Student: The target is an RHS repeat protein from Escherichia coli: MLARHSPAGRVEKFEYNAAHGQLSRYTAADGAEWQYCYDERGLPVSLVSPQGEETRLAYTPQGLLSGIFRQDERRLGIEYDHHNRPETLTDVMGREHHTEYSGHDLPVKMRGPSGQSVRLQWQQHHKLSGIERAGTGAEGFRYDRHGNLLAWTDGNGVV

The starting design is a 64-residue minibinder: MSSLEDLAYIINGTPEEVREYARRTGRDLAFLNLFIFIKRINRLTLVPIVVYIYFFDDDDDFLR

Computed backbone of the complex, before any changes:
């Protein structure tokens, strides 16, 4: 069990399963507890909130995340291209969202069912450096060479 | 401008950086812990999911 101390004397707690050393319970300083479960492969299959709400994760036979469920309903389905990259996300209404990749396997564009799209910009070491809606100004972040967040804009051009 | 800041930490940050961000800003740790899980599987799988949640889930159907 690992713990972090807060100024008020309450502590975060981290508990790990014996089988694989994976986080099985997180307790916040205020006492709220999250629980995590894994399958035989060590893939996470369940997250339970302090209120008892469960988020379930489902996988393809290859071990790729294929579904996220809450309240026994698939909230998001994930399908993959021939290179095992997420290509199509399907929402609760069956609406599809498509992802396009660069020649370096980085997602660079996502397009929704109504033609709306978002472009992603990347800097070295696979750091996301910007996100941009079609028809608006660029929204973006900047990182220093150590990975610290420096600045951003909100798409209005205001900095 | 919290949604772009969330994305920066969720996508680029380590698990500890994401948790510290949540504590500092009051974000819901249950929500961010899900993303930490998904990131451990494959960071590239996480990116389209987070972009969907923040830019395309207009009815908040994912979180209901």
């Amino acid at each position: 069990m690992l713990a972090r101390h807060s100024p008020a004397g309450r502590v975060e707690k981290f508990e790990y399963n014996a089988a694989h050393g994976q986080l099985s319970r997180y307790t916040a300083a205020d006492g709220a507890e999250w629980q995590y479960c894994y399958d035989e492969r060590g893939l996470p299959v369940s997250l339970v909130s302090p209120q008892g709400e469960e988020t379930r994760l489902a996988y393809t036979p290859q071990g790729l995340l294929s579904g996220i469920f809450r309240q026994d309903e698939r909230r998001l389905g994930i399908e993959y291209d021939h290179h095992n990259r997420p290509e199509t996300l399907t929402d609760v209404m069956g609406r599809e969202h498509h992802t396009e990749y660069s020649g370096h396997d980085l997602p660079v564009k996502m397009r929704g069912p109504s033609g709306q799209s978002v472009r992603l910009q990347w800097q070295q070491h696979h750091k996301l450096s910007g996100i941009e809606r079609a028809g608006t100004g660029a929204e973006g972040f900047r990182y220093d060479r150590h990975g610290n967040l420096l600045a951003w804009t909100d798409g209005n051009g205001v900095v | 401008m919290s949604s772009l800041e969330d994305l920066a930490y969720i996508i680029n940050g380590t698990p500890e950086e994401v948790r510290e961000y949540a504590r500092r800003t009051g974000r819901d740790l249950a929500f961010l812990n899900l993303f930490i899980f998904i990131k451990r599987i494959n960071r590239l799988t996480l990116v389209p999911i987070v972009v969907y949640i923040y830019f395309f889930d207009d009815d908040d159907d994912f979180l209901r």

Where do they meet?

Tutor: The binder's four helices and tail lie along the target's beta strands, a surface rich in aromatic and aliphatic side chains. All structures and binding effects here are computed, and none has been tested experimentally. Each variant is compared with the reference, the best design so far, and mutations always refer to the binder.

Student: What does Ala30Asp + Phe37Ser + Pro48Val do? Ala30 touches target Trp34, Phe37 lies against target Tyr36, Tyr38, Pro44 and Leu47, and Pro48 meets target Pro86 and Leu89.

Tutor: Predicted binding is essentially unchanged. Asp30 hydrogen-bonds to Trp34, Ser37 only grazes the target, and Val48 adds target Met110. Either the large ring at 37 is dispensable or the new contacts compensate.

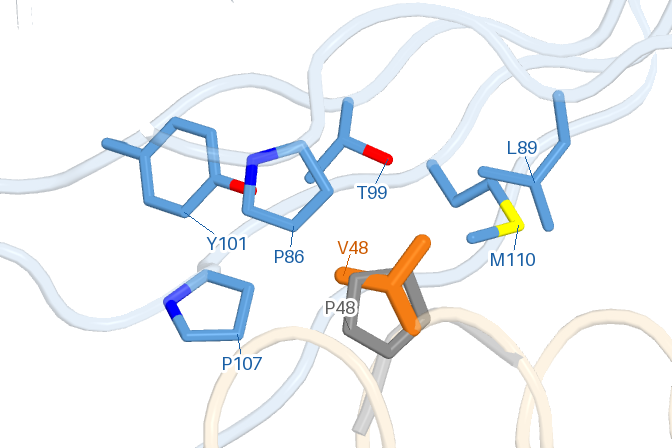
Pro48Val near target Pro86, Leu89 and Met110, with the old side chain gray, the new one orange and target residues blue. Here and below, any dashes link polar atoms that lie close in one sampled model; some don't hold up in repeat predictions, and the text doesn't count them.

Student: And Ser3Thr + Arg43Pro + Pro48Val? Ser3 has no stable contact, while Arg43 hydrogen-bonds to the backbone of target His126.

Tutor: This is predicted to be harmless. Thr3 and Pro43 make no lasting contact, and Val48 again reaches Met110. The His126 bond appears expendable.

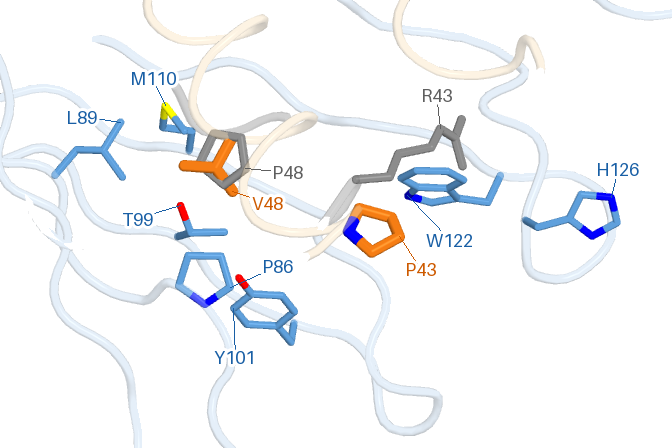
Pro48Val and Arg43Pro with target Pro86, Leu89, Met110 and His126.

Student: Next is Glu5Tyr + Ala30Ser + Phe56His. Glu5 touches target Trp152, and Phe56 nestles among target His97, Met110, Arg111, Gly112, Gln116 and Val118.

Tutor: Predicted binding is sharply reduced. Tyr5 adds target Leu149 and Ser30 hydrogen-bonds to target Trp34, but His56 keeps only His97. A smaller, more polar ring probably fills that pocket poorly, though the mutations aren't separated.

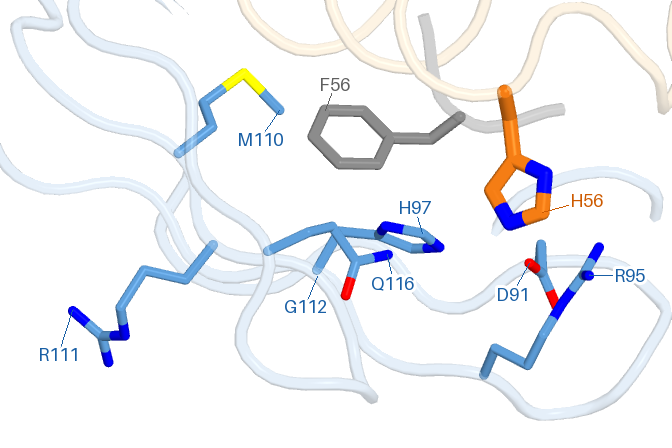
Phe56His among target His97, Met110, Arg111, Gly112 and Gln116.

Student: What about Ile38Leu + Ile41Leu + Phe55Gln? Ile38 brushes target Leu65 and Ile68, and Ile41 touches target Pro44 and Tyr59. Phe55 contacts target Val118 and Ile131, and its backbone bonds to target Arg133.

Tutor: Predicted binding holds steady. Leu38 reaches target Leu57, Leu41 adds Leu65, and Gln55 keeps Val118 while hydrogen-bonding to Arg133. The leucines preserve hydrophobic character, and glutamine seems an adequate substitute for the ring.

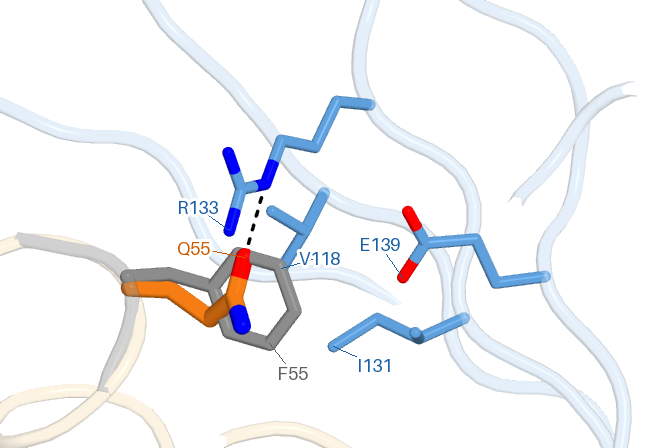
Phe55Gln beside target Val118, Ile131 and Arg133.

Student: How does Ala8Arg + Arg43Val + Ile49Glu fare? Ala8 sits against target Phe141 and Leu149, its backbone bonded to target Tyr143. Arg43 bonds to target His126, and Ile49 touches target Ile68 and Leu76.

Tutor: It is predicted to impair binding severely, and no reliable pose emerges, so the new contacts are unknown. Arg8 may crowd a small space, or Glu49 may bury a charge among hydrophobic residues.

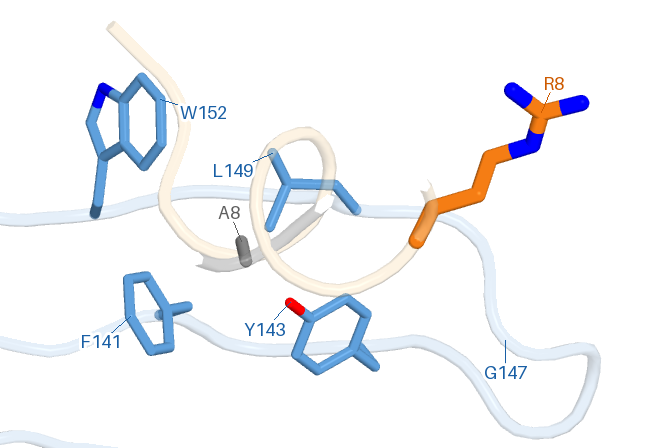
Ala8Arg, laid onto the reference pose, near target Phe141, Tyr143 and Leu149.

Student: Then Leu7Phe + Pro48Asp + Phe55Lys? Leu7 rests on target Ile131, which Phe55 also touches, and Pro48 lies by target Leu89.

Tutor: It is far inferior by the score, and the binder cannot be placed with confidence. Asp48 would bring charge to a hydrophobic patch, Lys55 could repel target Arg133, and Phe7 may be too bulky. Any of these could be responsible.

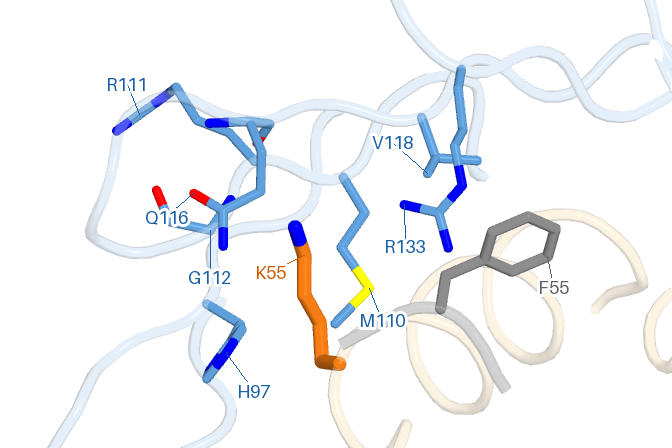
Phe55Lys, laid onto the reference pose, near target Val118 and Arg133.

Student: What happens with Arg19Trp + Asp61Tyr + Arg64Asn? Arg19 touches target Phe14. Asp61 contacts target Val92 and forms a salt bridge with target Arg95, and the backbones of Asp61 and Arg64 bond to target Arg75.

Tutor: There is no appreciable change in predicted binding. Trp19 adds target Tyr26, Tyr61 keeps Val92 and the backbone bond, and Asn64 makes only glancing contact. The lost salt bridge seems to matter little, unless Trp19 offsets it.

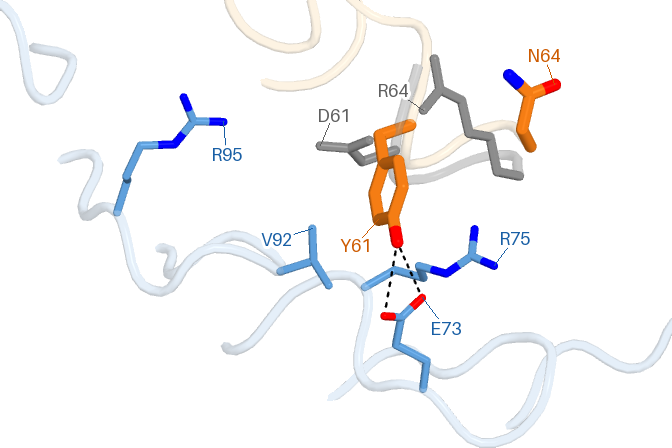
Asp61Tyr and Arg64Asn near target Arg75, Val92 and Arg95.

Student: And Tyr9Asp + Arg23Glu + Pro48Asn? Tyr9 skims target Leu149, Arg23 pairs with target Glu12 but lies near target Arg4, and Pro48 touches target Pro86 and Leu89.

Tutor: Together they are predicted to be harmless. Asp9 has no steady partner, and Glu23 faces the like charge of Glu12. Asn48 keeps proline's contacts and hydrogen-bonds to target Thr99 and Tyr101, which may explain why a neutral polar group fits there.

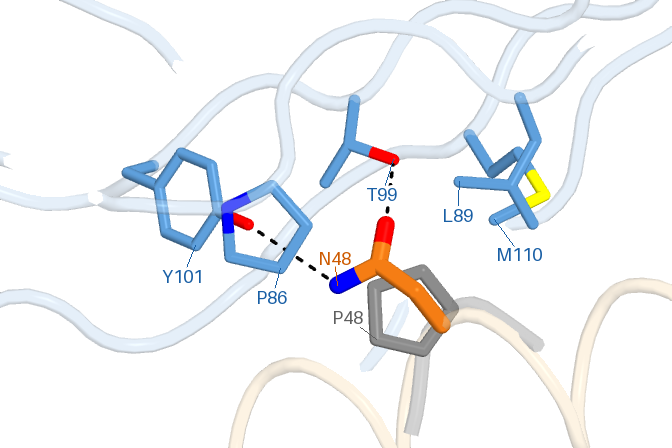
Pro48Asn with target Pro86, Leu89, Thr99 and Tyr101.

Student: Now Asn12Ile + Asn33Met + Ile38Val. Asn12 lies against target Lys127 and hydrogen-bonds to target Tyr143 and the backbone of target Leu128. Asn33 bonds to target Tyr36, and Ile38 is lightly engaged.

Tutor: These are predicted to weaken binding greatly. Ile12 touches target Tyr143 and Leu149, Met33 rests on Tyr36, and Val38 loses contact. Neither isoleucine nor methionine reproduces the asparagine hydrogen bonds, a likely cost.

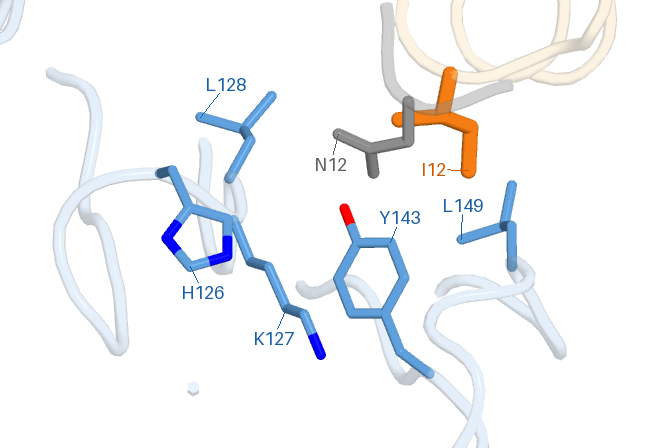
Asn12Ile beside target Lys127, Leu128, Tyr143 and Leu149.

Student: What of Arg19Tyr + Phe37Leu + Thr45Val? Arg19 touches target Phe14, Phe37 covers the patch around target Tyr36, and Thr45 meets target Leu65 and Pro86.

Tutor: Predicted binding is improved, and this becomes the reference. Tyr19 hydrogen-bonds to target Glu12 and Tyr26, Leu37 keeps target Tyr36 and Pro44, and Val45 keeps Pro86. The new bonds may help, or leucine may fit more comfortably, but this variant cannot apportion the credit.

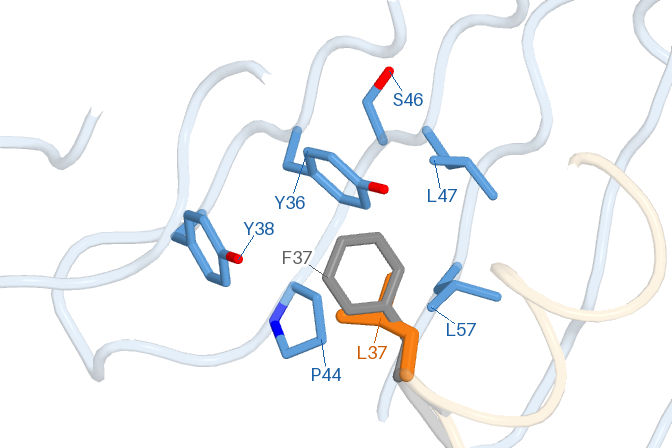
Phe37Leu near target Tyr36, Tyr38, Pro44 and Leu47.

Student: From there, Leu4Ile + Asn12Ile + Val51Ile? Leu4 touches target Glu139 and Trp152, Asn12 bonds to the backbone at target Lys127 and Leu128, and Val51 contacts target Met110 and Val118.

Tutor: This combination is predicted to be harmful. Ile4 adds target Phe141 and Ile51 adds target Leu120, but Ile12 retains only target Tyr143, and binder Tyr19 loses its bonds. Suspicion again falls on removing the amide at 12.

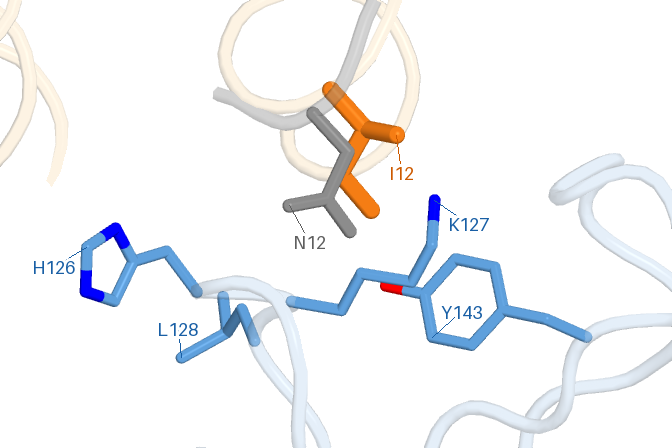
Asn12Ile with target His126, Lys127, Leu128 and Tyr143.

Student: How about Tyr19Arg + Asn33Glu + Leu44Thr? Tyr19 bonds to target Glu12 and Tyr26, Asn33 now only skims the area around target Trp34, and Leu44 touches target Arg85 and Pro86.

Tutor: It is superior by the score and takes over as the reference. Arg19 rests on Tyr26, Thr44 keeps Pro86, and Glu33 lies against Tyr26 and Trp34 while hydrogen-bonding to target Tyr36. Glutamate's longer reach may help, and Tyr19's bonds appear unnecessary.

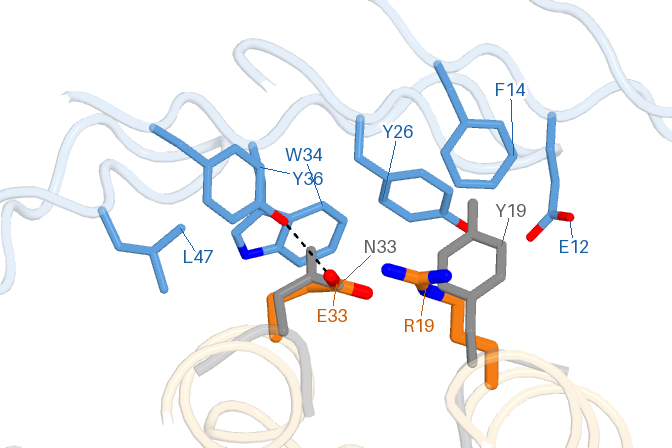
Tyr19Arg and Asn33Glu near target Glu12, Tyr26, Trp34 and Tyr36.

Student: What if Glu33Asn + Thr44Leu + Val45Thr restores those starting residues? Glu33 has the contacts you just described, Thr44 touches target Pro86, and Val45 touches target Ile78 and Pro86.

Tutor: Predicted binding stays about level, so the reference stands. Asn33 keeps only target Tyr26, Leu44 adds target Arg85 and Tyr101, and Thr45 hydrogen-bonds to target Tyr80. This variant differs from the start only by Phe37Leu, which suggests that Leu37 is useful and Glu33 optional.

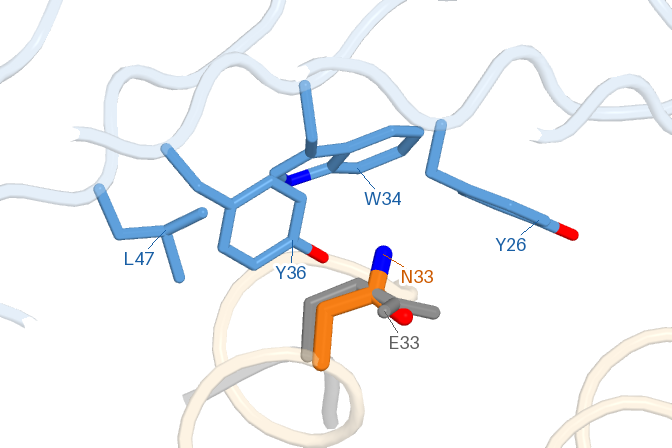
Glu33Asn beside target Tyr26, Trp34 and Tyr36.

Student: Next, Ile49Met + Val51Ile + Phe56Arg. Ile49 touches target Leu76, Val51 meets target Met110, Val118 and Ile131, and Phe56 occupies the pocket by target His97.

Tutor: Predicted binding is greatly reduced. Met49 keeps Leu76 and Ile51 trades Ile131 for target Leu120, but Arg56 finds no stable contact. As with histidine, the loss of phenylalanine's broad nonpolar face is the likeliest cause.

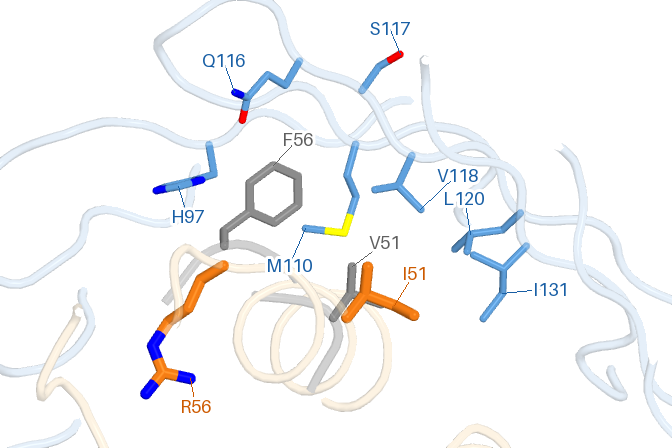
Val51Ile and Phe56Arg near target His97, Met110, Val118 and Leu120.

Student: And Leu7Arg + Asn12Val + Phe62Met? Leu7 touches target Ile131, and Asn12 bonds to target Leu128 and Tyr143. Phe62 lies against target Ile68, Arg75 and Leu76, its backbone bonded to Arg75.

Tutor: The set is predicted to be very harmful, leaving no trustworthy pose. It brings charge to a hydrophobic contact and removes both an amide and a ring, so several causes are plausible.

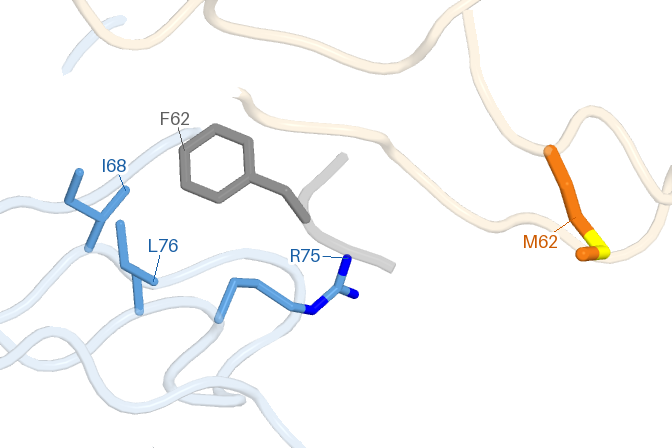
Phe62Met, laid onto the reference pose, near target Ile68, Arg75 and Leu76.

Student: What about Glu33Tyr + Phe62Trp + Arg64Lys? Glu33 bonds to target Tyr36, Phe62 touches target Ile68, Arg75 and Leu76, and the backbones at 62 and 64 bond to Arg75.

Tutor: They are predicted to impair binding markedly. Tyr33 touches target Leu23 and Tyr36 without the hydrogen bond, Trp62 loses Leu76 and its backbone bond, and Lys64 disengages. The larger rings may displace the tail and helix 3.

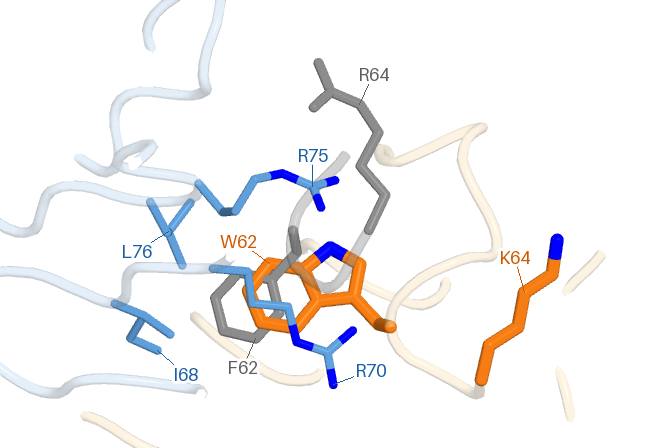
Phe62Trp and Arg64Lys, with the old binder laid onto the new pose, near target Ile68, Arg75 and Leu76.

Student: What does Leu4Pro + Glu33Asn + Arg40Glu do? Leu4 touches target Glu139, Glu33 sits by target Tyr26, Trp34 and Tyr36, and Arg40 hydrogen-bonds to target Tyr38.

Tutor: Predicted binding is effectively unchanged. Pro4 meets target Phe141, with a backbone bond to target Tyr143, while Asn33 keeps Trp34 and Glu40 loses contact. Helix 1 seems able to adjust, and the Tyr38 bond looks dispensable.

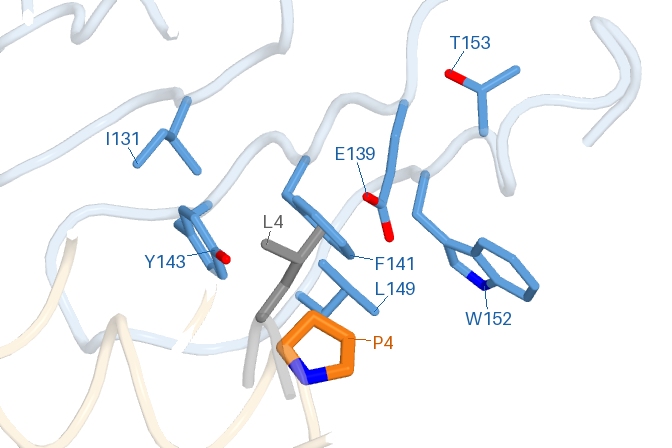
Leu4Pro near target Glu139, Phe141 and Tyr143.

Student: Which design comes out best overall?

Tutor: The current reference, carrying Asn33Glu + Phe37Leu + Leu44Thr + Thr45Val, with position 19 back to arginine. Its interface is modeled with confidence, and it is predicted to bind better than the start: MSSLEDLAYIINGTPEEVREYARRTGRDLAFLELFILIKRINRTVLVPIVVYIYFFDDDDDFLR

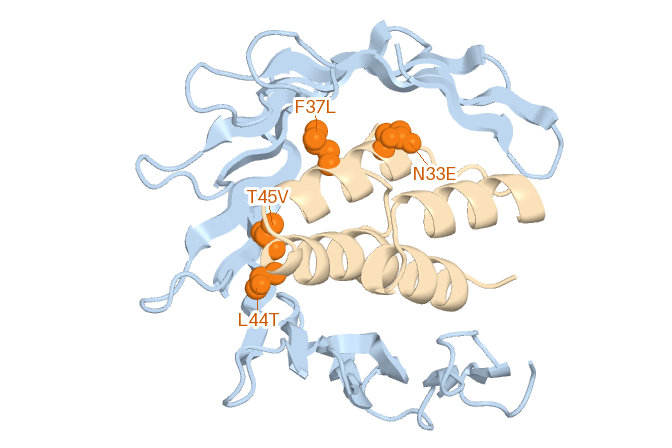
The final complex, with the target pale blue, the binder pale orange and side chains that differ from the start as orange spheres.

Student: So what does this target want from a binder?

Tutor: The predictions favor a long hydrophobic interface with a few well-placed polar groups, though grouped mutations make individual roles uncertain. In the binder's helix 4, Phe56 fills the pocket around target His97, Met110 and Val118, supported by nonpolar Val47, Ile49 and Val51 and aromatic Tyr52. In the tail, Phe62 covers target Ile68 and Leu76 beside backbone bonds to target Arg75.

Helix 1 appears to need aliphatic Leu7, small Ala8 and the amide of Asn12, which bonds to target Leu128 and Tyr143. In helix 3, leucine is favored at 37, against target Tyr36 and Pro44, with glutamate or asparagine at 33.

Binder positions 19, 44 and 45 allow variety, and 48 and 55 accept neutral amides. The predictions argue against charge at 7, 8, 48, 49, 55 or 56, against branched hydrophobic residues at 12, and against replacing the phenylalanine at 56 or 62, even with another ring.